Client: The target is an N-acetyltransferase from an Armatimonadota bacterium: MMLSELKFVEITDINDDLLLPWLRLWETAFPPVERILVSDLLKVLKDKARGLSVYDHLIAALDESGKFVGLIQYEIWPEISLALFWYLAVDPDIRGRGLGAKCYAEVKRRAKEAGAKALLFEVELPEESDDPELARRRIEFYRRQGALLLSGIRYLQFIGTHQPVVPMHIMLHPFEPMTPRQAFGLARKVFGDYVTQTGELELK

The starting minibinder is: MKEYNREELIEFLEELKKENPENAELIEKAIEKVKEIKLTKDTNGSKILFVEDGDEYLLIQIKIDGKKFRVEDYLFGRYNR

Predicted starting complex, target first:
Amino acid sequence: MMLSELKFVEITDINDDLLLPWLRLWETAFPPVERILVSDLLKVLKDKARGLSVYDHLIAALDESGKFVGLIQYEIWPEISLALFWYLAVDPDIRGRGLGAKCYAEVKRRAKEAGAKALLFEVELPEESDDPELARRRIEFYRRQGALLLSGIRYLQFIGTHQPVVPMHIMLHPFEPMTPRQAFGLARKVFGDYVTQTGELELK
Amino acid sequence: MKEYNREELIEFLEELKKENPENAELIEKAIEKVKEIKLTKDTNGSKILFVEDGDEYLLIQIKIDGKKFRVEDYLFGRYNR
């Protein structure tokens, strides 16, 4: 079967036909403790329609037939030249087509176009996961894409009072040389006291 | 897809409530949203109805064409468990 390029479209309106497919995949791809309020996602879209929230993006990935096959949610922090993605997932029934790598490449492309010098994101700790082998495979996937794991830290995810605080890993994909101390500095700027140094910093 | 006038859309949602008694509060809120839709020049096209109750929520995607509605999709979800 021929591999086709994905089409990536941004959802900028709460009435977009792609929103329900996006949310349906999002609910199945992420455990409840990683999910923000749907009302918060809708607020991003409402603000965009009013010319606000220009740095938060919900992206749908479509195959050549226009079928929804993946999602990205990312944001840009221009003051520190950083892009972050919070959600990236592909239709699990369409494995083996490199869809995850294509979505990752797209968020990298958009981050670079926005002037970011790195991409930052979080992943589950395998030792805290209900499925440690899957958590390890996700880390290996991102490493194959060129991302590095920031070790020697403790990071506690806080996404609102509707969810517990959850320990997570931070990974970064630098677009230029970056030291472990520089990576930790970026994480501190994003997360404040939710990320602390607990040992020797490494970025591997 | 079937086209509904407003009363028929409400009847569809009443049947959905019968089929989904665990979601009755959400669906009742959706019915109230449907009753409140004002049909103006700006309402044609796709519309998402969003309602929530506690840890649960419902989104309904509809298409409006004049005085007719089509239900394109819907999603029941929850934040916990």

Consultant: Every structure and outcome here is predicted, and none rests on a binding measurement.

Client: The first trial changes binder Ile48 to Val, Asp73 to Glu, Leu75 to Met and Tyr79 to Phe. The first three old residues touch target Leu20, Asp73 also pairs with target Arg24, and Tyr79 hydrogen-bonds to the target's Val38 backbone.

Consultant: It ranks far worse than the starting design, which remains the reference, our best so far. No reliable pose emerges. Even conservative replacements may disturb a fit when combined.

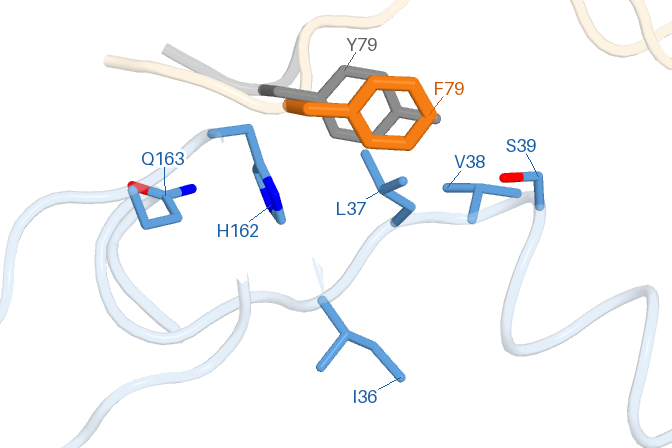
Binder Tyr79 to Phe near target Leu37, Val38 and His162, with the old side chain gray, the new orange and target residues blue. Throughout, dashed lines are the polar contacts of just the one model drawn; the discussion ignores those that don't recur across predictions.

Client: Next come Phe50 to Arg, Leu59 to Trp, Gly77 to Tyr and Tyr79 to Phe. Phe50 contacts target Val38, Ser39 and Leu42; Leu59 meets target Leu20 and Leu23; Gly77 grazes target Glu27.

Consultant: This badly underperforms in silico and has no dependable placement. Added charge and bulk may both disrupt a hydrophobic contact.

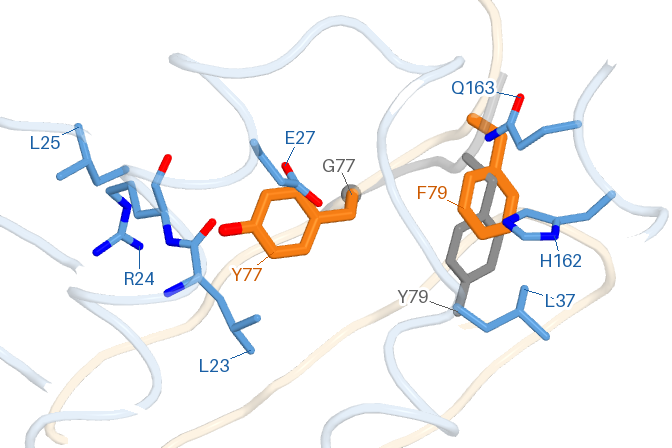
Tyr79 to Phe and Gly77 to Tyr, overlaid on the reference pose near target Glu27 and Leu37.

Client: What about Leu59 to Phe, Lys63 to Pro, Gly77 to Ser and Arg78 to Lys? Lys63 forms a salt bridge with target Asp17, and Arg78's backbone bonds to target Arg35.

Consultant: It ranks far worse, with an uncertain pose. Proline removes the charge and lacks the backbone NH used in strand pairing, making it one plausible cause.

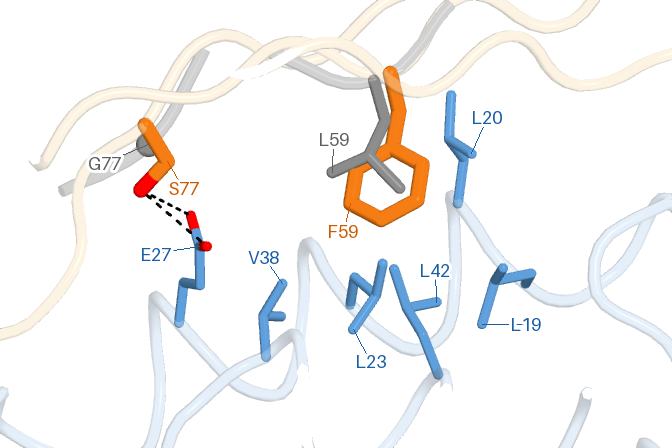
Leu59 to Phe and Gly77 to Ser near target Leu20, Leu23 and Glu27.

Client: Now Tyr57 to Pro, Leu75 to Met, Phe76 to Leu and Arg81 to Ala. Tyr57 hydrogen-bonds to target Glu27, and Leu75 covers target Leu20, Leu23 and Arg24. The other two only brush the target.

Consultant: The variant underperforms heavily in silico, and the complex is unsettled. Proline may distort the second strand while sacrificing tyrosine's hydrogen bond.

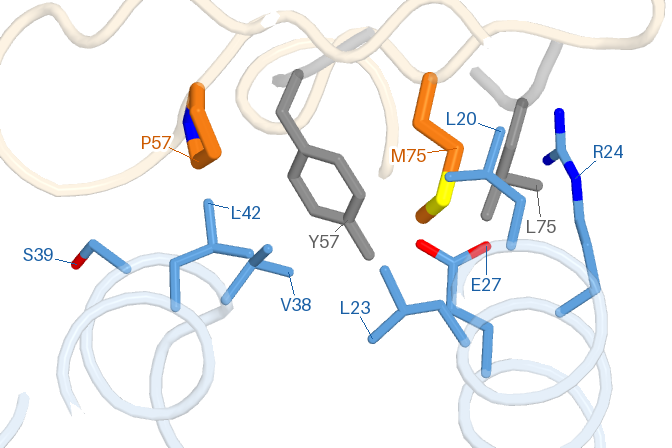
Leu75 to Met and Tyr57 to Pro near target Leu23, Glu27 and Val38.

Client: On the first strand, take Ser46 to Asn and Ile48 to Asn. Ser46 hydrogen-bonds to target Asp17; Ile48 rests against target Asn15 and Leu20.

Consultant: The pair ranks better and becomes the reference. Asn46 bonds to the target backbone at Asn15, and Asn48 at Ile14 and Asp16. Amides both donate and accept hydrogen bonds, which probably suits this exposed loop, though the two contributions can't be separated.

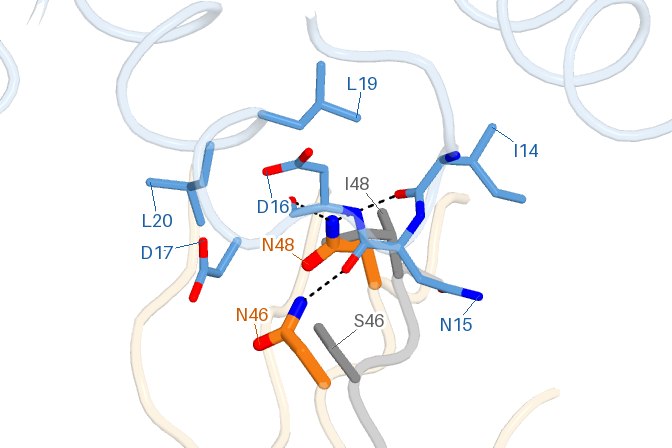
Ile48 to Asn and Ser46 to Asn beside target Ile14, Asn15, Asp16 and Asp17.

Client: How about Leu59 to Ala and Tyr79 to Asp? Leu59 now touches target Leu20, while loop residue Tyr79 lies against target Leu37 and Val38.

Consultant: Together they rank far worse, without a credible pose. Both remove hydrophobic surface, which this version of the binder may be unable to spare.

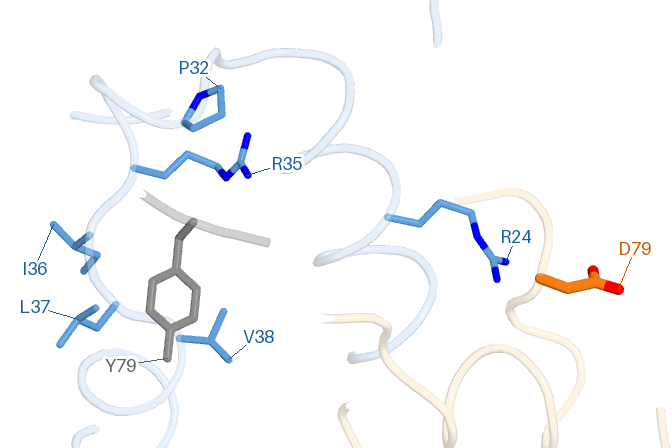
Tyr79 to Asp, overlaid on the reference pose near target Leu37 and Val38.

Client: Consider Asn48 to Leu, Glu56 to Lys, Asp65 to Ile and Glu72 to Lys. Only Asn48, bonded to the target's loop backbone, has steady contacts.

Consultant: It underperforms the reference in silico. Leu48 meets target Ile14 and Leu42 but cannot make the amide's hydrogen bonds, a possible cost. Lys72 pairs with target Asp17 while binder Lys63 loses that bridge.

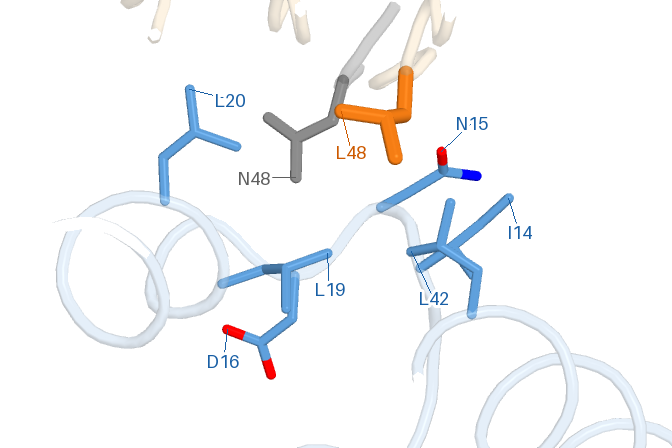
Asn48 to Leu near target Ile14, Asp16 and Leu42.

Client: And Asn46 to Thr, Phe50 to Gln, Leu59 to Arg and Tyr74 to Trp? In order, the old residues contact the target at Asn15 and Asp17, at Val38 and Leu42, at Leu20, and at Arg24.

Consultant: That ranks far worse, and its placement is unreliable. Glutamine and arginine probably make poor partners for the target's hydrophobic side chains.

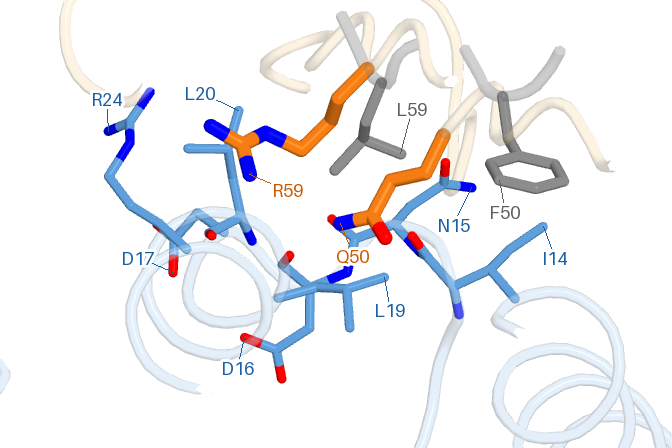
Phe50 to Gln and Leu59 to Arg, overlaid on the reference pose near target Leu19 and Leu20.

Client: Next are Phe50 to His and Glu52 to Tyr. Phe50 sits against target Val38 and Leu42; Glu52 skims target Ser39.

Consultant: In silico, they underperform by a wide margin. His50 bonds to the target's Ile14 backbone, and Tyr52 contacts target Ser39 and Leu42. These gains don't explain the drop, though histidine may be too polar here.

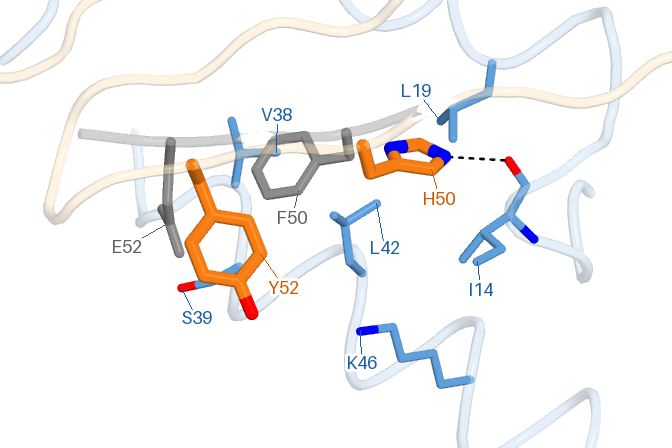
Phe50 to His and Glu52 to Tyr near target Ile14, Ser39 and Leu42.

Client: What if Leu59 to Ala and Tyr79 to Asp are joined by Glu52 to Gln and Arg78 to Ser? Arg78's backbone bonds to target Glu27 and Arg35.

Consultant: This set outperforms the reference in silico and takes its place. Ala59 still reaches target Leu20, Ser78 keeps the backbone bonds, and Asp79 hydrogen-bonds to the target's Val38 backbone. Gln52 has no steady contact. Since Ala59 and Asp79 fare poorly as a pair, one or both added replacements apparently change their effect; the contacts don't show how.

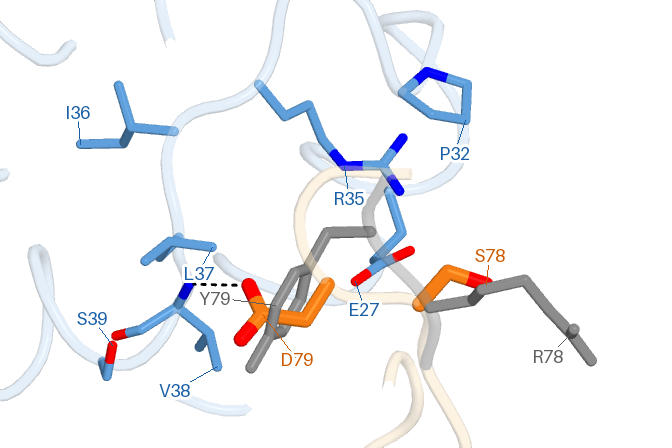
Tyr79 to Asp and Arg78 to Ser near target Glu27, Arg35 and Val38.

Client: Then Lys47 to Asn, Ile60 to Trp, Leu75 to Tyr and Asp79 to Tyr? The first two hardly reach the target. Leu75 touches target Leu23 and Arg24, and Asp79 has its Val38 bond.

Consultant: The result ranks far worse. Tyr75 adds contact with target Leu20, but binder Gln61 and Asp73 lose theirs, suggesting crowding. Tyr79 also gives up the hydrogen bond.

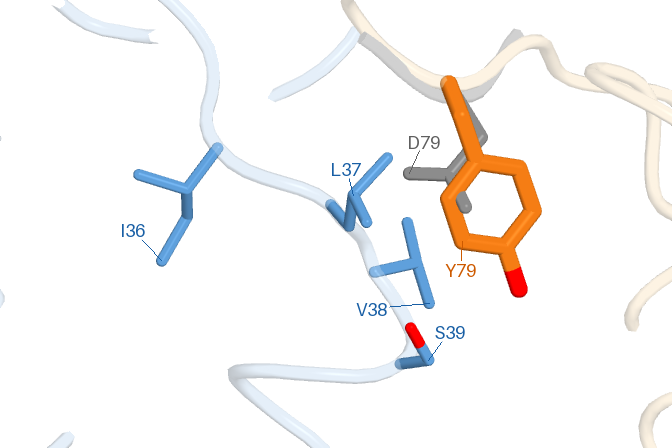
Asp79 to Tyr beside target Leu37 and Val38.

Client: What happens with Tyr57 to Ala and Lys63 to Leu? Tyr57 engages target Glu27 and Val38, and Lys63 pairs with target Asp17.

Consultant: They underperform sharply in silico, leaving no trustworthy pose. Neither new side chain can make its predecessor's polar interaction, so either loss could matter.

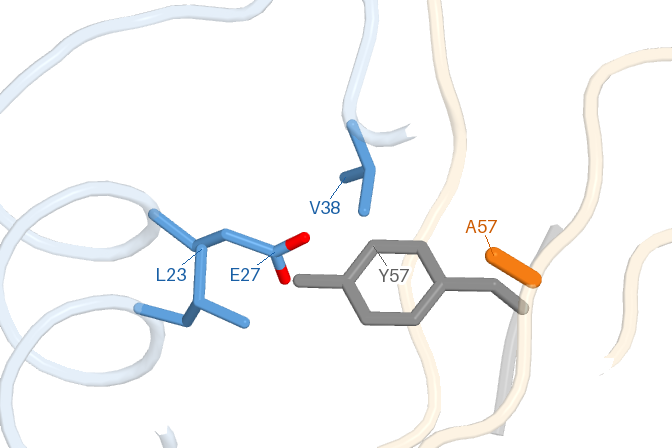
Tyr57 to Ala near target Leu23, Glu27 and Val38.

Client: Take Gln61 to Thr, Glu72 to Lys, Tyr74 to Val and Asn80 to Ala. Gln61 touches target Leu20, Tyr74's backbone bonds to target Arg24, and Asn80 bonds to target Gln163. Glu72 has no steady partner.

Consultant: This ranks better and is the new reference. Thr61 contacts target Asp17, and Lys72 takes over that salt bridge from binder Lys63. Val74 keeps the backbone bond, while Ala80 lets go of target Gln163. Threonine and valine favor strands, which may help. Lys72 also appears in an earlier set that ranks worse, so it can't take sole credit.

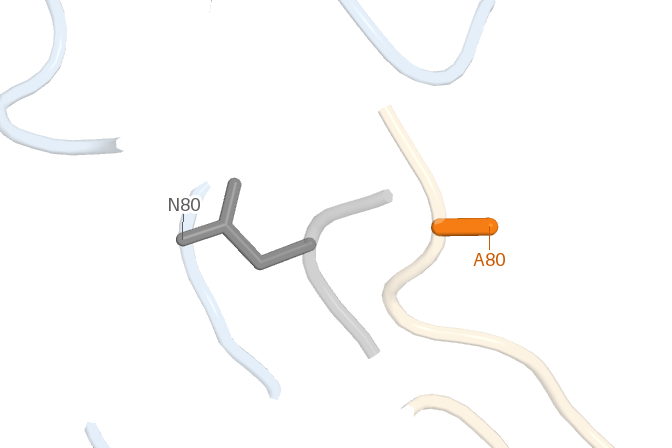
Asn80 to Ala, with the old binder overlaid on the new pose and no target residue near enough to draw.

Client: What of Asn48 to Phe and Arg81 to Asn? Asn48 bonds to the target backbone at Ile14 and Asp16; Arg81 now does so at Arg35 and Ile36.

Consultant: The pair ranks worse. Phe48 spreads over target Leu19, Leu20 and Leu42, while binder Phe50 loses target Leu19 and Leu23. Asn81 has no steady contact. The extra packing seemingly doesn't repay the lost hydrogen bonds.

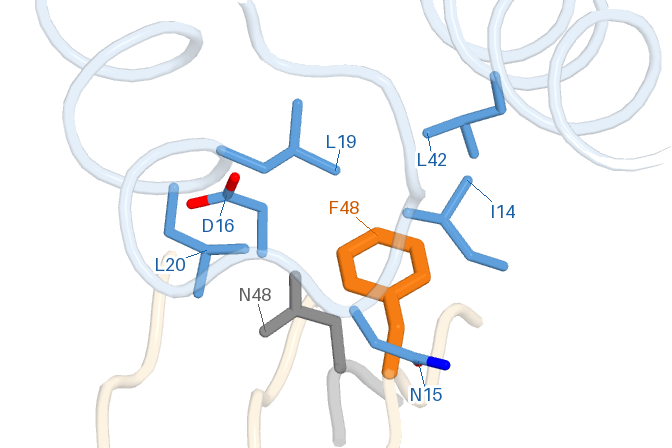
Asn48 to Phe near target Ile14, Leu19, Leu20 and Leu42.

Client: And Asn48 to Asp with Thr61 to Tyr? The old residues meet the target's loop, at Ile14 to Asp16 and at Asp17 respectively.

Consultant: These underperform severely in silico, with no convincing pose. Aspartate lacks the amide's hydrogen-bond donor and may be repelled by target Asp16 and Asp17. Tyrosine could also be too bulky.

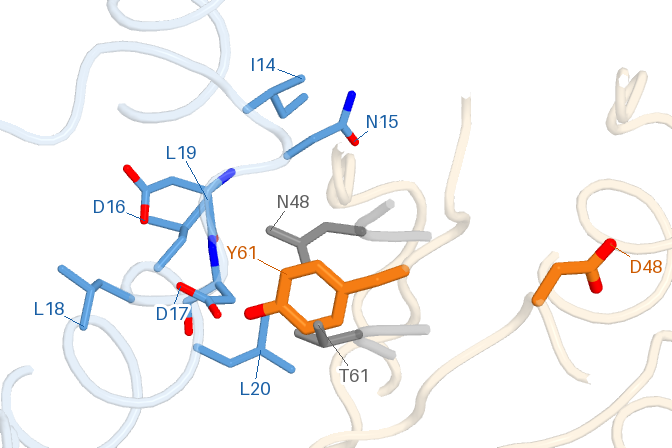
Asn48 to Asp and Thr61 to Tyr, overlaid on the reference pose near target Asp16 and Asp17.

Client: How do Asp73 to Ser and Val74 to Asp fare? Asp73 touches target Leu20 and forms a salt bridge with target Arg24, to which Val74's backbone also bonds.

Consultant: They rank far worse. Ser73 offers only a hydrogen bond to target Arg24, and Asp74 keeps the backbone bond. The lost salt bridge and packing may be responsible, as may aspartate's poor fit to strands.

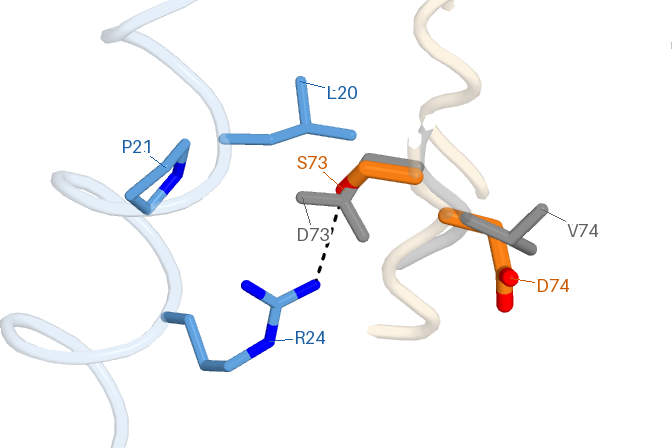
Asp73 to Ser and Val74 to Asp near target Leu20 and Arg24.

Client: Which design comes out best overall?

Consultant: The one carrying Asn46, Asn48, Gln52, Ala59, Thr61, Lys72, Val74, Ser78, Asp79 and Ala80. It ranks far better than the start, and its predicted interface is confident.

Its sequence is: MKEYNREELIEFLEELKKENPENAELIEKAIEKVKEIKLTKDTNGNKNLFVQDGDEYLAITIKIDGKKFRVKDVLFGSDAR

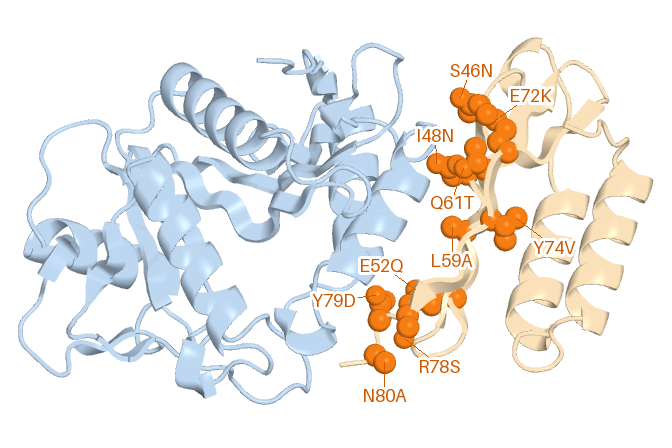
The final complex, with the target pale blue, the binder pale orange and side chains that differ from the start as orange spheres.

Client: So what does this target want from a binder?

Consultant: The predictions favor a sheet with polar edges around a hydrophobic center, though every trial combines replacements, so individual preferences are inferred. The target's Ile14 to Asp17 loop suits amides at binder positions 46 and 48, with Lys72 opposite its Asp17. Target Leu19, Leu20, Leu23 and Leu42 suit nonpolar partners: binder Phe50, Leu75 and, in the right surroundings, the small Ala59.

Binder Asp73 supplies a negative charge for target Arg24, and Tyr57 a hydroxyl for target Glu27. Binder positions 74 and 78 bond through their backbones and tolerate smaller side chains, while Asp79 and Arg81 hydrogen-bond to the target backbone between Arg35 and Val38.

The predictions argue against proline in the strands, polar residues at binder position 50, bulkier ones at 59 or 75, and trading Asn48's amide for a hydrophobic or acidic group.